The target is bacterial ribonuclease H, an enzyme that cuts the RNA strand of RNA–DNA hybrids. The site in question is an exposed strand and a neighbouring helix near the C-terminus, and the binder is a 122-residue nanobody.

Target sequence: MKQVDIFTDGSCLGNPGPGGWAAVLRYAGTQKELGGGFSGTTNNRMEILAVIEGLEALQEPCTVNLYTDSQYVRNAVEKKWLDSWQRNGWKTAARKPVKNKDLWLRLLPLLARHTVKFHWVRGHSGHPENELCDTIARGHASRGGLPPDTQAAG

Starting nanobody: QVQLVESGGGSVQAGGSLRLSCAASGSIFSNLVLGWYRQAPGKQRELVAAITPDSGTRYADFVKGRFTISRDNAKNTVYLQMNSLKPEDTAVYYCKAFVLSTLPGSLIPSYWGQGTQVTVSS

A model of the two together, with the target as the first chain:
């Protein structure tokens, strides 16, 4: 399997508000950049979406080192929330519907298709790829003419 | 197609200053994220600084306040003011542009300039 490094970031001007996401993919000395934005969304949605879009861009099953500073994604993976939600019908411990279920459902088959190792990085840690992701995400968030995030009710 | 032309490189003594310029054409400048990268001999190209269309900035840790990225949207030009230069800043400096889109989730087109040499003598 190919080994790919994926760096991700999400940003939101207000929460909810205009937001953007970015992913930087590195393989065999080459680099590609992905990104997009929405007029009304949340920071957590942009952080999950950056991971999804980074993985969806892979043309075949890969071994992936995925770098994110998202505590929300970290908790869902490390605390086995995704496993628990699948067993319990997507309810929180307080028996409320899990937020962002639409995005989590998109992520699950990608995690099954690829061998993904998550690297939890601190924001602004000096990693140049994460700094680029932050800049691209913020660039999209501040750009006019963005489409709505129709699943970001609330 | 975006074309990028760097200028302002040269030789300077340690502690000196240089101002790099990168003129962009072939796309709407306000749709660009712009960055400066550098490549020292035998090293990989690394991000120095990046700037959003609304002039939000990010810097690599090694900059430590010595460099300032800015943009002039009227002149379609991005700048890197480099102060307190050190011999380890010796590299070819490249401008890079990223074309932002309102379309959902797509590959971001990016373009490199030809590079400009910066040499810092001790």
């Amino acid at each position: 399997m190919k080994q790919v490094d994926i760096f991700t970031d999400g940003s939101c001007l207000g929460n909810p508000g205009p937001g953007g996401w970015a992913a930087v993919l590195r393989y065999a000395g080459t680099q590609k950049e992905l990104g997009g934005g929405f007029s009304g969304t949340t920071n957590n949605r942009m952080e999950i979406l950056a991971v999804i879009e980074g993985l969806e861009a892979l043309q075949e099953p890969c071994t992936v080192n995925l770098y994110t500073d998202s505590q929300y994604v970290r908790n869902a993976v490390e605390k086995k929330w995704l496993d628990s939600w699948q067993r319990n019908g997507w309810k929180t411990a307080a028996r409320k519907p899990v937020k962002n279920k639409d995005l989590w459902l998109r992520l699950l088959p990608l995690l099954a298709r690829h061998t993904v190792k998550f690297h939890w990085v601190r924001g602004h840690s000096g990693h140049p790829e994460n700094e680029l992701c932050d800049t691209i995400a913020r660039g999209h968030a501040s750009r006019g003419g963005l489409p709505p995030d129709t699943q970001a009710a609330g | 197609q975006v074309q990028l032309v760097e200028s302002g490189g040269g030789s300077v003594q340690a502690g000196g200053s240089l101002r790099l310029s990168c003129a962009a054409s072939g796309s709407i400048f306000s749709n660009l994220v712009l960055g400066w990268y550098r490549q020292a001999p035998g090293k990989q190209r690394e991000l120095v600084a990046a700037i959003t269309p609304d002039s939000g900035t990010r810097y690599a840790d090694f900059v430590k306040g010595r460099f300032t990225i800015s943009r002039d949207n009227a002149k379609n030009t991005v700048y890197l003011q480099m102060n307190s230069l050190k011999p380890e800043d010796t590299a070819v400096y490249y401008c890079k542009a990223f074309v932002l889109s309102t379309l959902p989730g797509s590959l971001i087109p990016s373009y490199w300039g030809q590079g400009t040499q910066v040499t810092v003598s001790s």

Residues are numbered sequentially along each chain, not by an antibody scheme. Every structure and outcome here is a model's prediction, with nothing measured in a laboratory.

At the start, the binder's CDR3 pairs backbone to backbone with the target strand at E33 and G35, while CDR2 lies against the target helix around T135. Each design below mutates the best design so far and is compared with it.

What happens with S106A + I108V, both in CDR3?

Result: The modelled interaction gets weaker. Both positions keep their backbone hydrogen bonds to the target strand, but the shorter V108 no longer packs against target G35. Looser packing may contribute, though the loss of the serine hydroxyl could matter too.

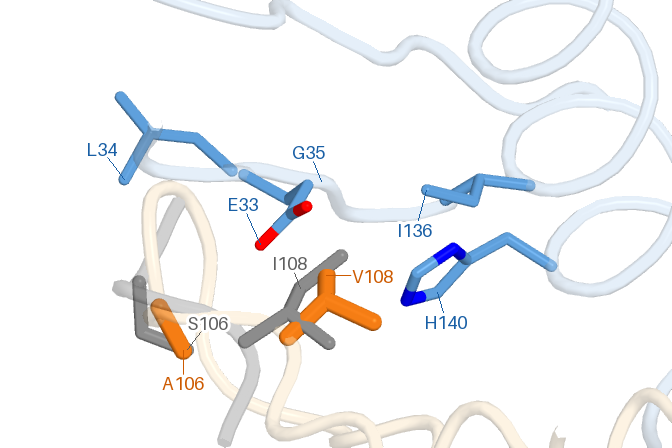
S106A + I108V near target E33, L34, G35 and I136, with old side chains gray, new ones orange and target residues blue. In every panel, a dashed line is a polar contact in that particular model; some don't hold up in repeat predictions, and the text doesn't count them.

How does G105E + S106I fare in the same loop?

Result: A large predicted loss, with no reliable pose. Binder G105 had only grazed target W21 and G35, and S106 had bonded to the G35 backbone. Two bulkier residues may disrupt this strand pairing.

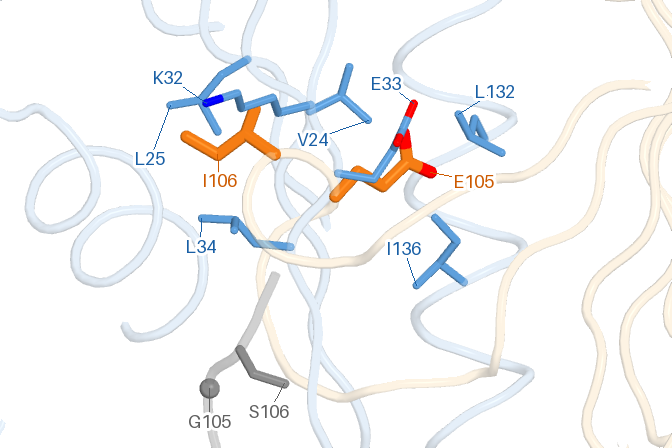
G105E + S106I laid onto the earlier design's pose, near target K32, E33 and L34.

What does L107V do in CDR3?

Result: The modelled interaction gets stronger, and L107V is carried forward. Leucine packed against target K32 and L34, whereas valine here touches only L34. Valine's β-branched shape favors extended backbones, which may suit a residue between two strand-pairing positions.

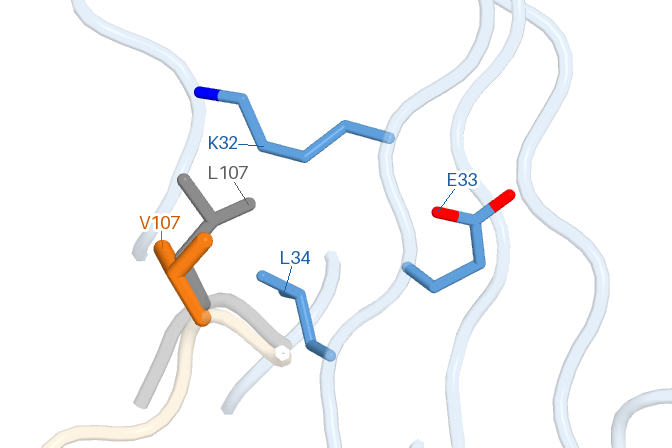
L107V beside target K32, E33 and L34.

What about V33I in CDR1 + D54H in CDR2?

Result: Predicted binding falls sharply. Binder I33 adds target I136 to its contact with T135, and H54 rests on target S142, which aspartate hardly reached. However, binder T52, L100 and T102 lose contacts with target R138, R143 and G145, respectively. The extra bulk may shift the binder along the helix.

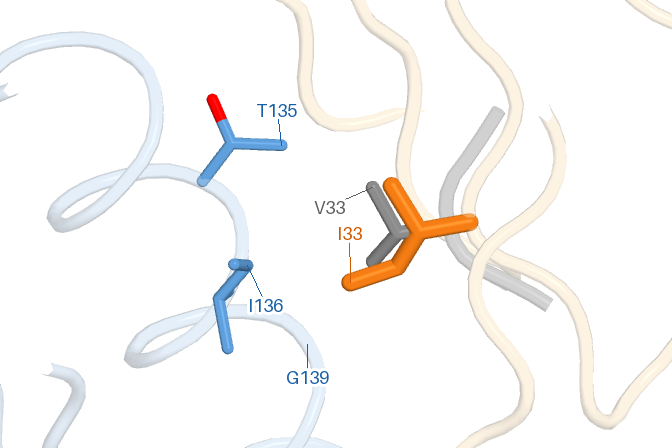
V33I, one of the two mutations, near target T135, I136 and G139.

What comes of S106N alone?

Result: A predicted loss. Asparagine retains serine's packing on target W21 and backbone bond to G35, and adds a hydrogen bond to target E53. Elsewhere, binder R58 stops packing on target E131, and L100 replaces T102 in packing against target R143. An added hydrogen bond evidently need not improve the whole interface.

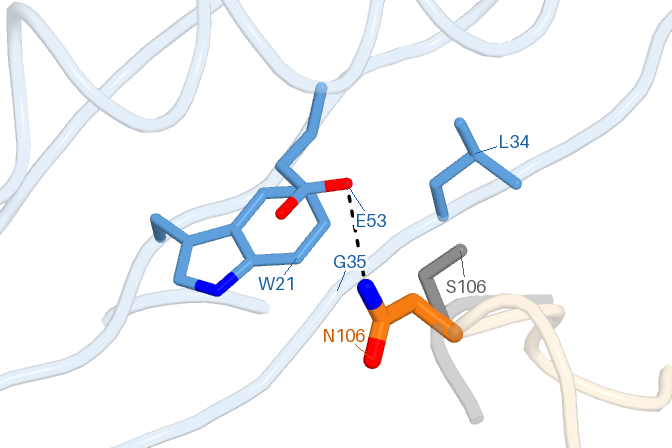
S106N among target W21, L34, G35 and E53.

How does the CDR3 pair F98Y + L103R compare?

Result: This is a predicted gain, and both mutations are kept. Tyrosine preserves phenylalanine's packing on target E33 and L132 and also reaches I136, while position 103 has no stable target contact before or after. Binder N31 gains packing on target R143, and binder Q44 a hydrogen bond to target R26. Fuller aromatic packing is a plausible cause, but neither mutation is tested alone.

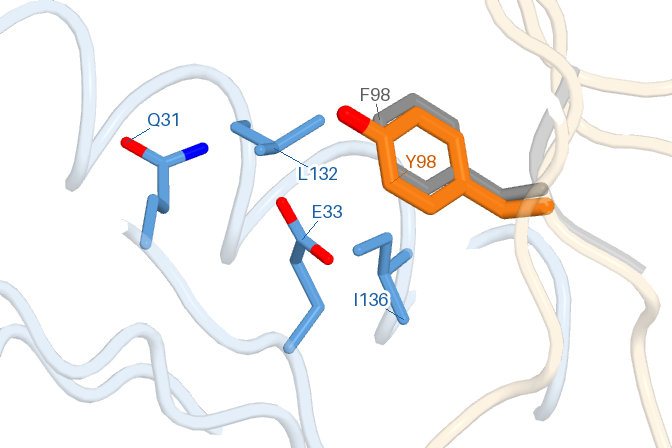
F98Y near target Q31, E33, L132 and I136.

What follows from N31V in CDR1 + G105R in CDR3?

Result: The modelled interaction is essentially unchanged, so neither is adopted. Binder V31 still packs on target R143 but cannot make asparagine's hydrogen bond. R105 packs on target W21 and forms a salt bridge with E53, both of which glycine merely brushed, and binder residues 103 and 104 gain backbone hydrogen bonds. Gains and losses may cancel.

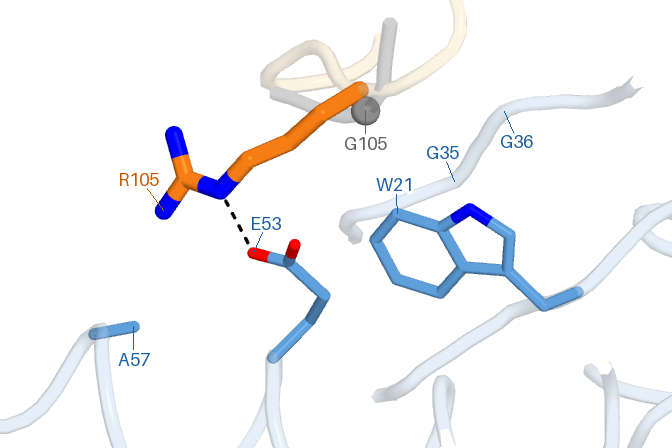
G105R near target W21, G35, G36 and E53.

Where does Y98R + V107L in CDR3 lead?

Result: To a much weaker modelled interaction. Binder R98 forms a salt bridge with target E33 and still touches I136, but gives up L132, while binder N31 loses hold of target R143. Position 107 contacts target K32 and L34 with either residue at this stage. A charge may be a poor substitute for the ring, though restoring the less favored leucine probably costs something too.

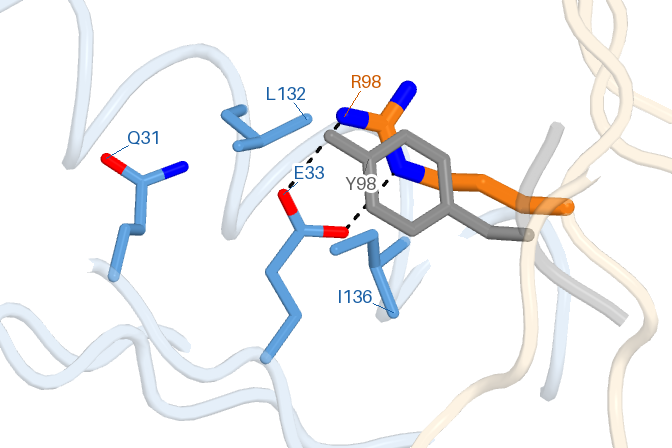
Y98R near target Q31, E33, L132 and I136.

What is the effect of N31V in CDR1 + I51H in CDR2?

Result: Predicted binding drops steeply, and the model finds no convincing pose. Binder N31 had bonded to target R143, while I51 scarcely touched target T135. Since N31V was tolerated alongside G105R, suspicion falls on I51H, at a position that usually supports the nanobody's core. That remains an inference.

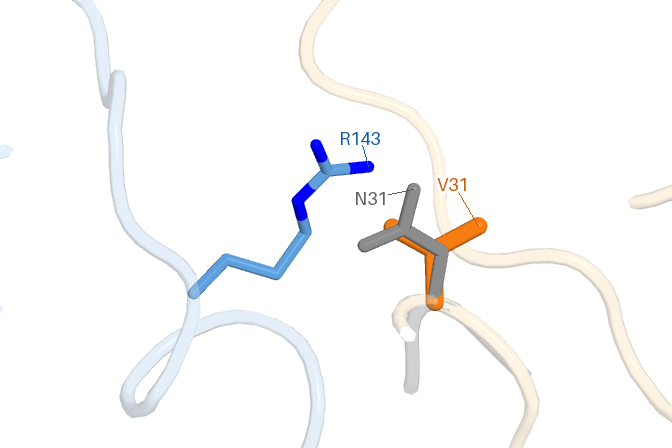
N31V beside target R143.

How does T102P affect CDR3?

Result: It brings a large predicted loss. Threonine packed on target R143 and G145, and proline keeps only R143. Binder L100 also loses its backbone hydrogen bond to R143, and N31 and V107 lose packing contacts. Proline's rigid backbone may bend the loop away from its fit.

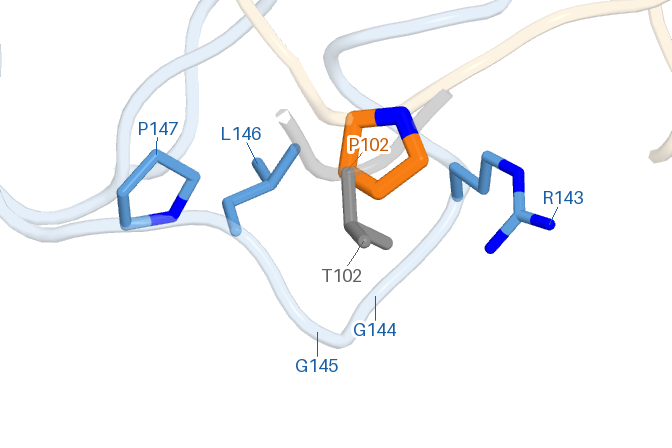
T102P near target R143, G144, G145 and P147.

And D54Y on its own, in CDR2?

Result: The modelled interaction becomes far weaker. Tyrosine packs on target S142 and hydrogen bonds to its backbone, where aspartate made only glancing contact. Yet binder N31, V33 and Q44 lose contacts with target R143, T135 and R26, respectively. As in the design with D54H, a ring here may gain a local contact by displacing others.

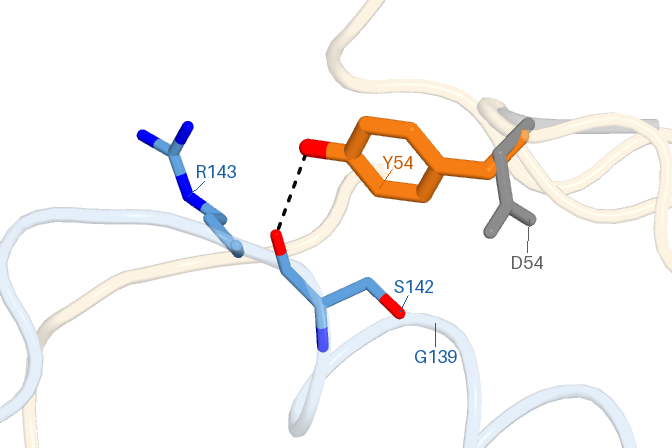
D54Y near target G139, S142 and R143.

What does Y98D do in CDR3?

Result: A major predicted loss, leaving no dependable pose. The tyrosine had covered target E33, L132 and I136. Aspartate is too short to replace that ring and would bring a negative charge near target E33, so lost packing and repulsion are both likely causes.

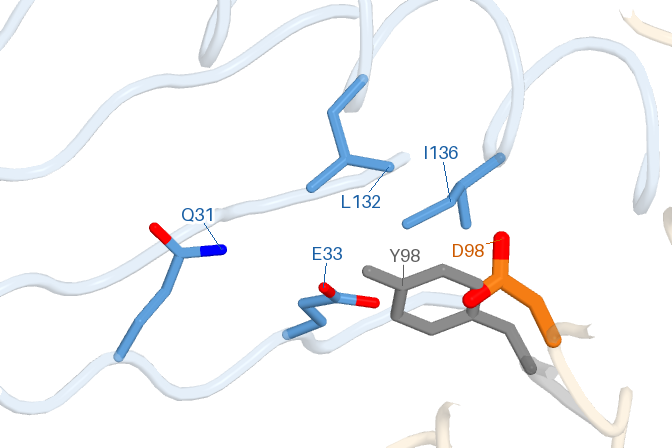
Y98D near target Q31, E33, L132 and I136.

How does S106R turn out in CDR3?

Result: Predicted binding weakens. The backbone hydrogen bond to target G35 survives and arginine adds no contact, so the contacts do not explain the decline.

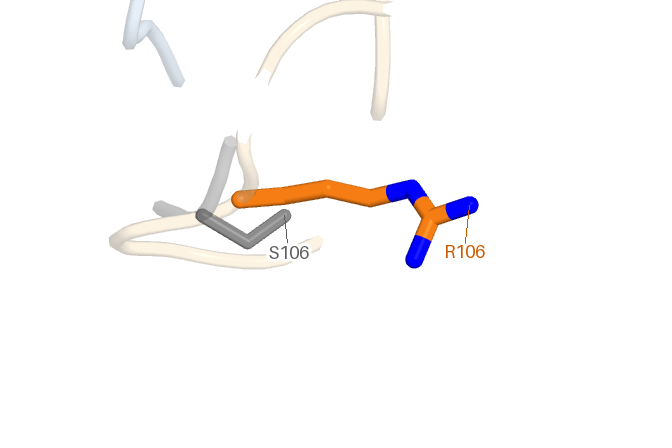
S106R, with no target residue close enough to be drawn.

What about L100S + S110V, both in CDR3?

Result: The predicted loss is severe, and no pose can be trusted. Binder L100 had packed on target G139 and H140, with its backbone bonded to R143, whereas S110 only skimmed target E33. Removing leucine's nonpolar cover from the helix is the likelier cause, though the pair cannot be separated.

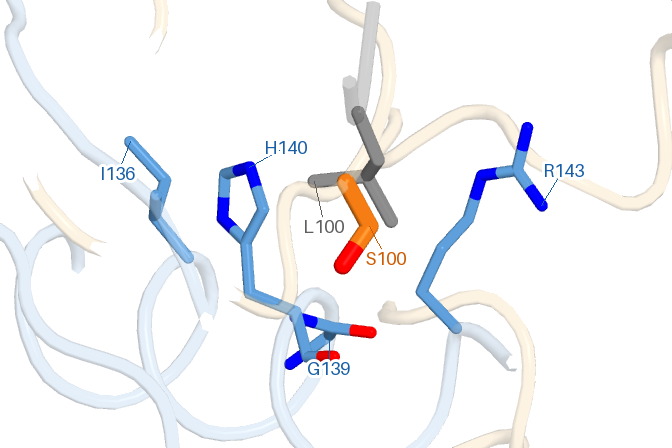
L100S laid onto the earlier design's pose, near target I136, G139, H140 and R143.

What happens with G105S + S110T in CDR3?

Result: The modelled interaction strengthens, and both mutations join the best design so far. Binder S105 hydrogen bonds to target E53, which glycine hardly touched, while T110 remains marginal to target E33. Nearby, the backbones of binder R103 and P104 bond to target G37 and W21, and P104 packs on target F38. The changes cluster around 105, suggesting that serine helps seat the loop, although T110 may contribute.

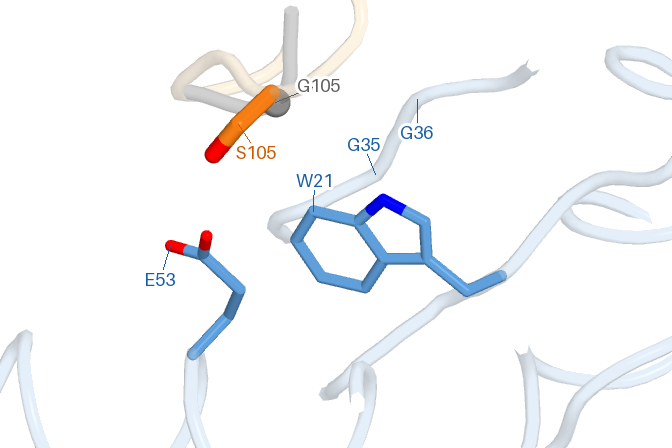
G105S near target W21, G35, G36 and E53.

How does S101Y + I108L perform in CDR3?

Result: Predicted binding is much weaker. Binder Y101 makes a backbone hydrogen bond to target H140, which serine only grazed. L108 retains isoleucine's contacts with target E33, L34, G35 and I136 and adds H140. These contacts leave the loss unexplained.

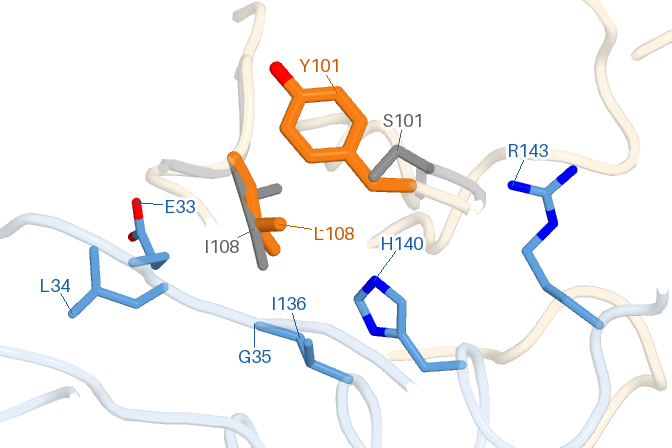
S101Y + I108L near target E33, L34, G35, I136, H140 and R143.

What comes of T57A + R58M in CDR2?

Result: A predicted gain, and both are retained. Position 57 makes no lasting target contact either way. Methionine keeps arginine's packing on target E131 but gives up its contact with H124 and its salt bridges with E131 and D134. It also removes a positive charge near target R138, which may offset those losses, although binder D61 now sits near the like-charged E131. Neither mutation can be credited alone.

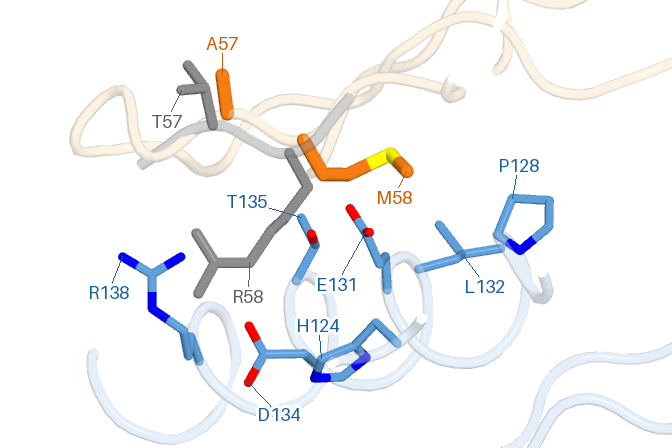
T57A + R58M near target H124, E131, D134, T135 and R138.

The best design overall carries T57A + R58M + F98Y + L103R + G105S + L107V + S110T. Its predicted binding is far stronger than that of the starting nanobody, and its interface is modelled with confidence.

Final sequence: QVQLVESGGGSVQAGGSLRLSCAASGSIFSNLVLGWYRQAPGKQRELVAAITPDSGAMYADFVKGRFTISRDNAKNTVYLQMNSLKPEDTAVYYCKAYVLSTRPSSVIPTYWGQGTQVTVSS

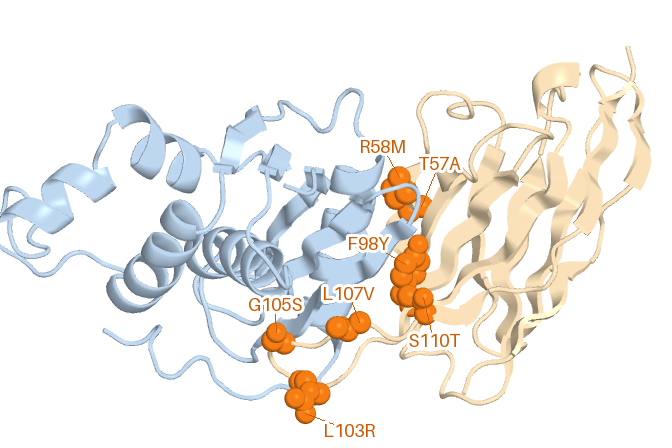
The final complex, with the target pale blue, the binder pale orange and side chains that differ from the start shown as orange spheres.

So what does this target want from a binder? The predictions favor a CDR3 that follows the exposed strand, with binder positions 103, 106 and 108 bonded backbone to backbone with target G37, G35 and E33. Along this stretch they favor serine at 106, over every replacement tried, and β-branched valine and isoleucine at 107 and 108. A hydrogen bond donor at 105 can reach target E53, and binder K96 supplies a salt bridge to target E33.

Against the helix, the favored designs have an aromatic ring at binder position 98 over target L132 and I136, and leucine at 100 over target G139 and H140. Binder N31 and T102 hold target R143, and a neutral methionine at 58 packs on target E131. Several of these preferences rest on paired mutations and are correspondingly less certain.

The predictions argue against a charge at binder position 98, a bulky ring at 54 and proline at 102. They also caution against chasing individual hydrogen bonds or salt bridges, since several designs gain one while losing packing elsewhere and end with a weaker modelled interaction.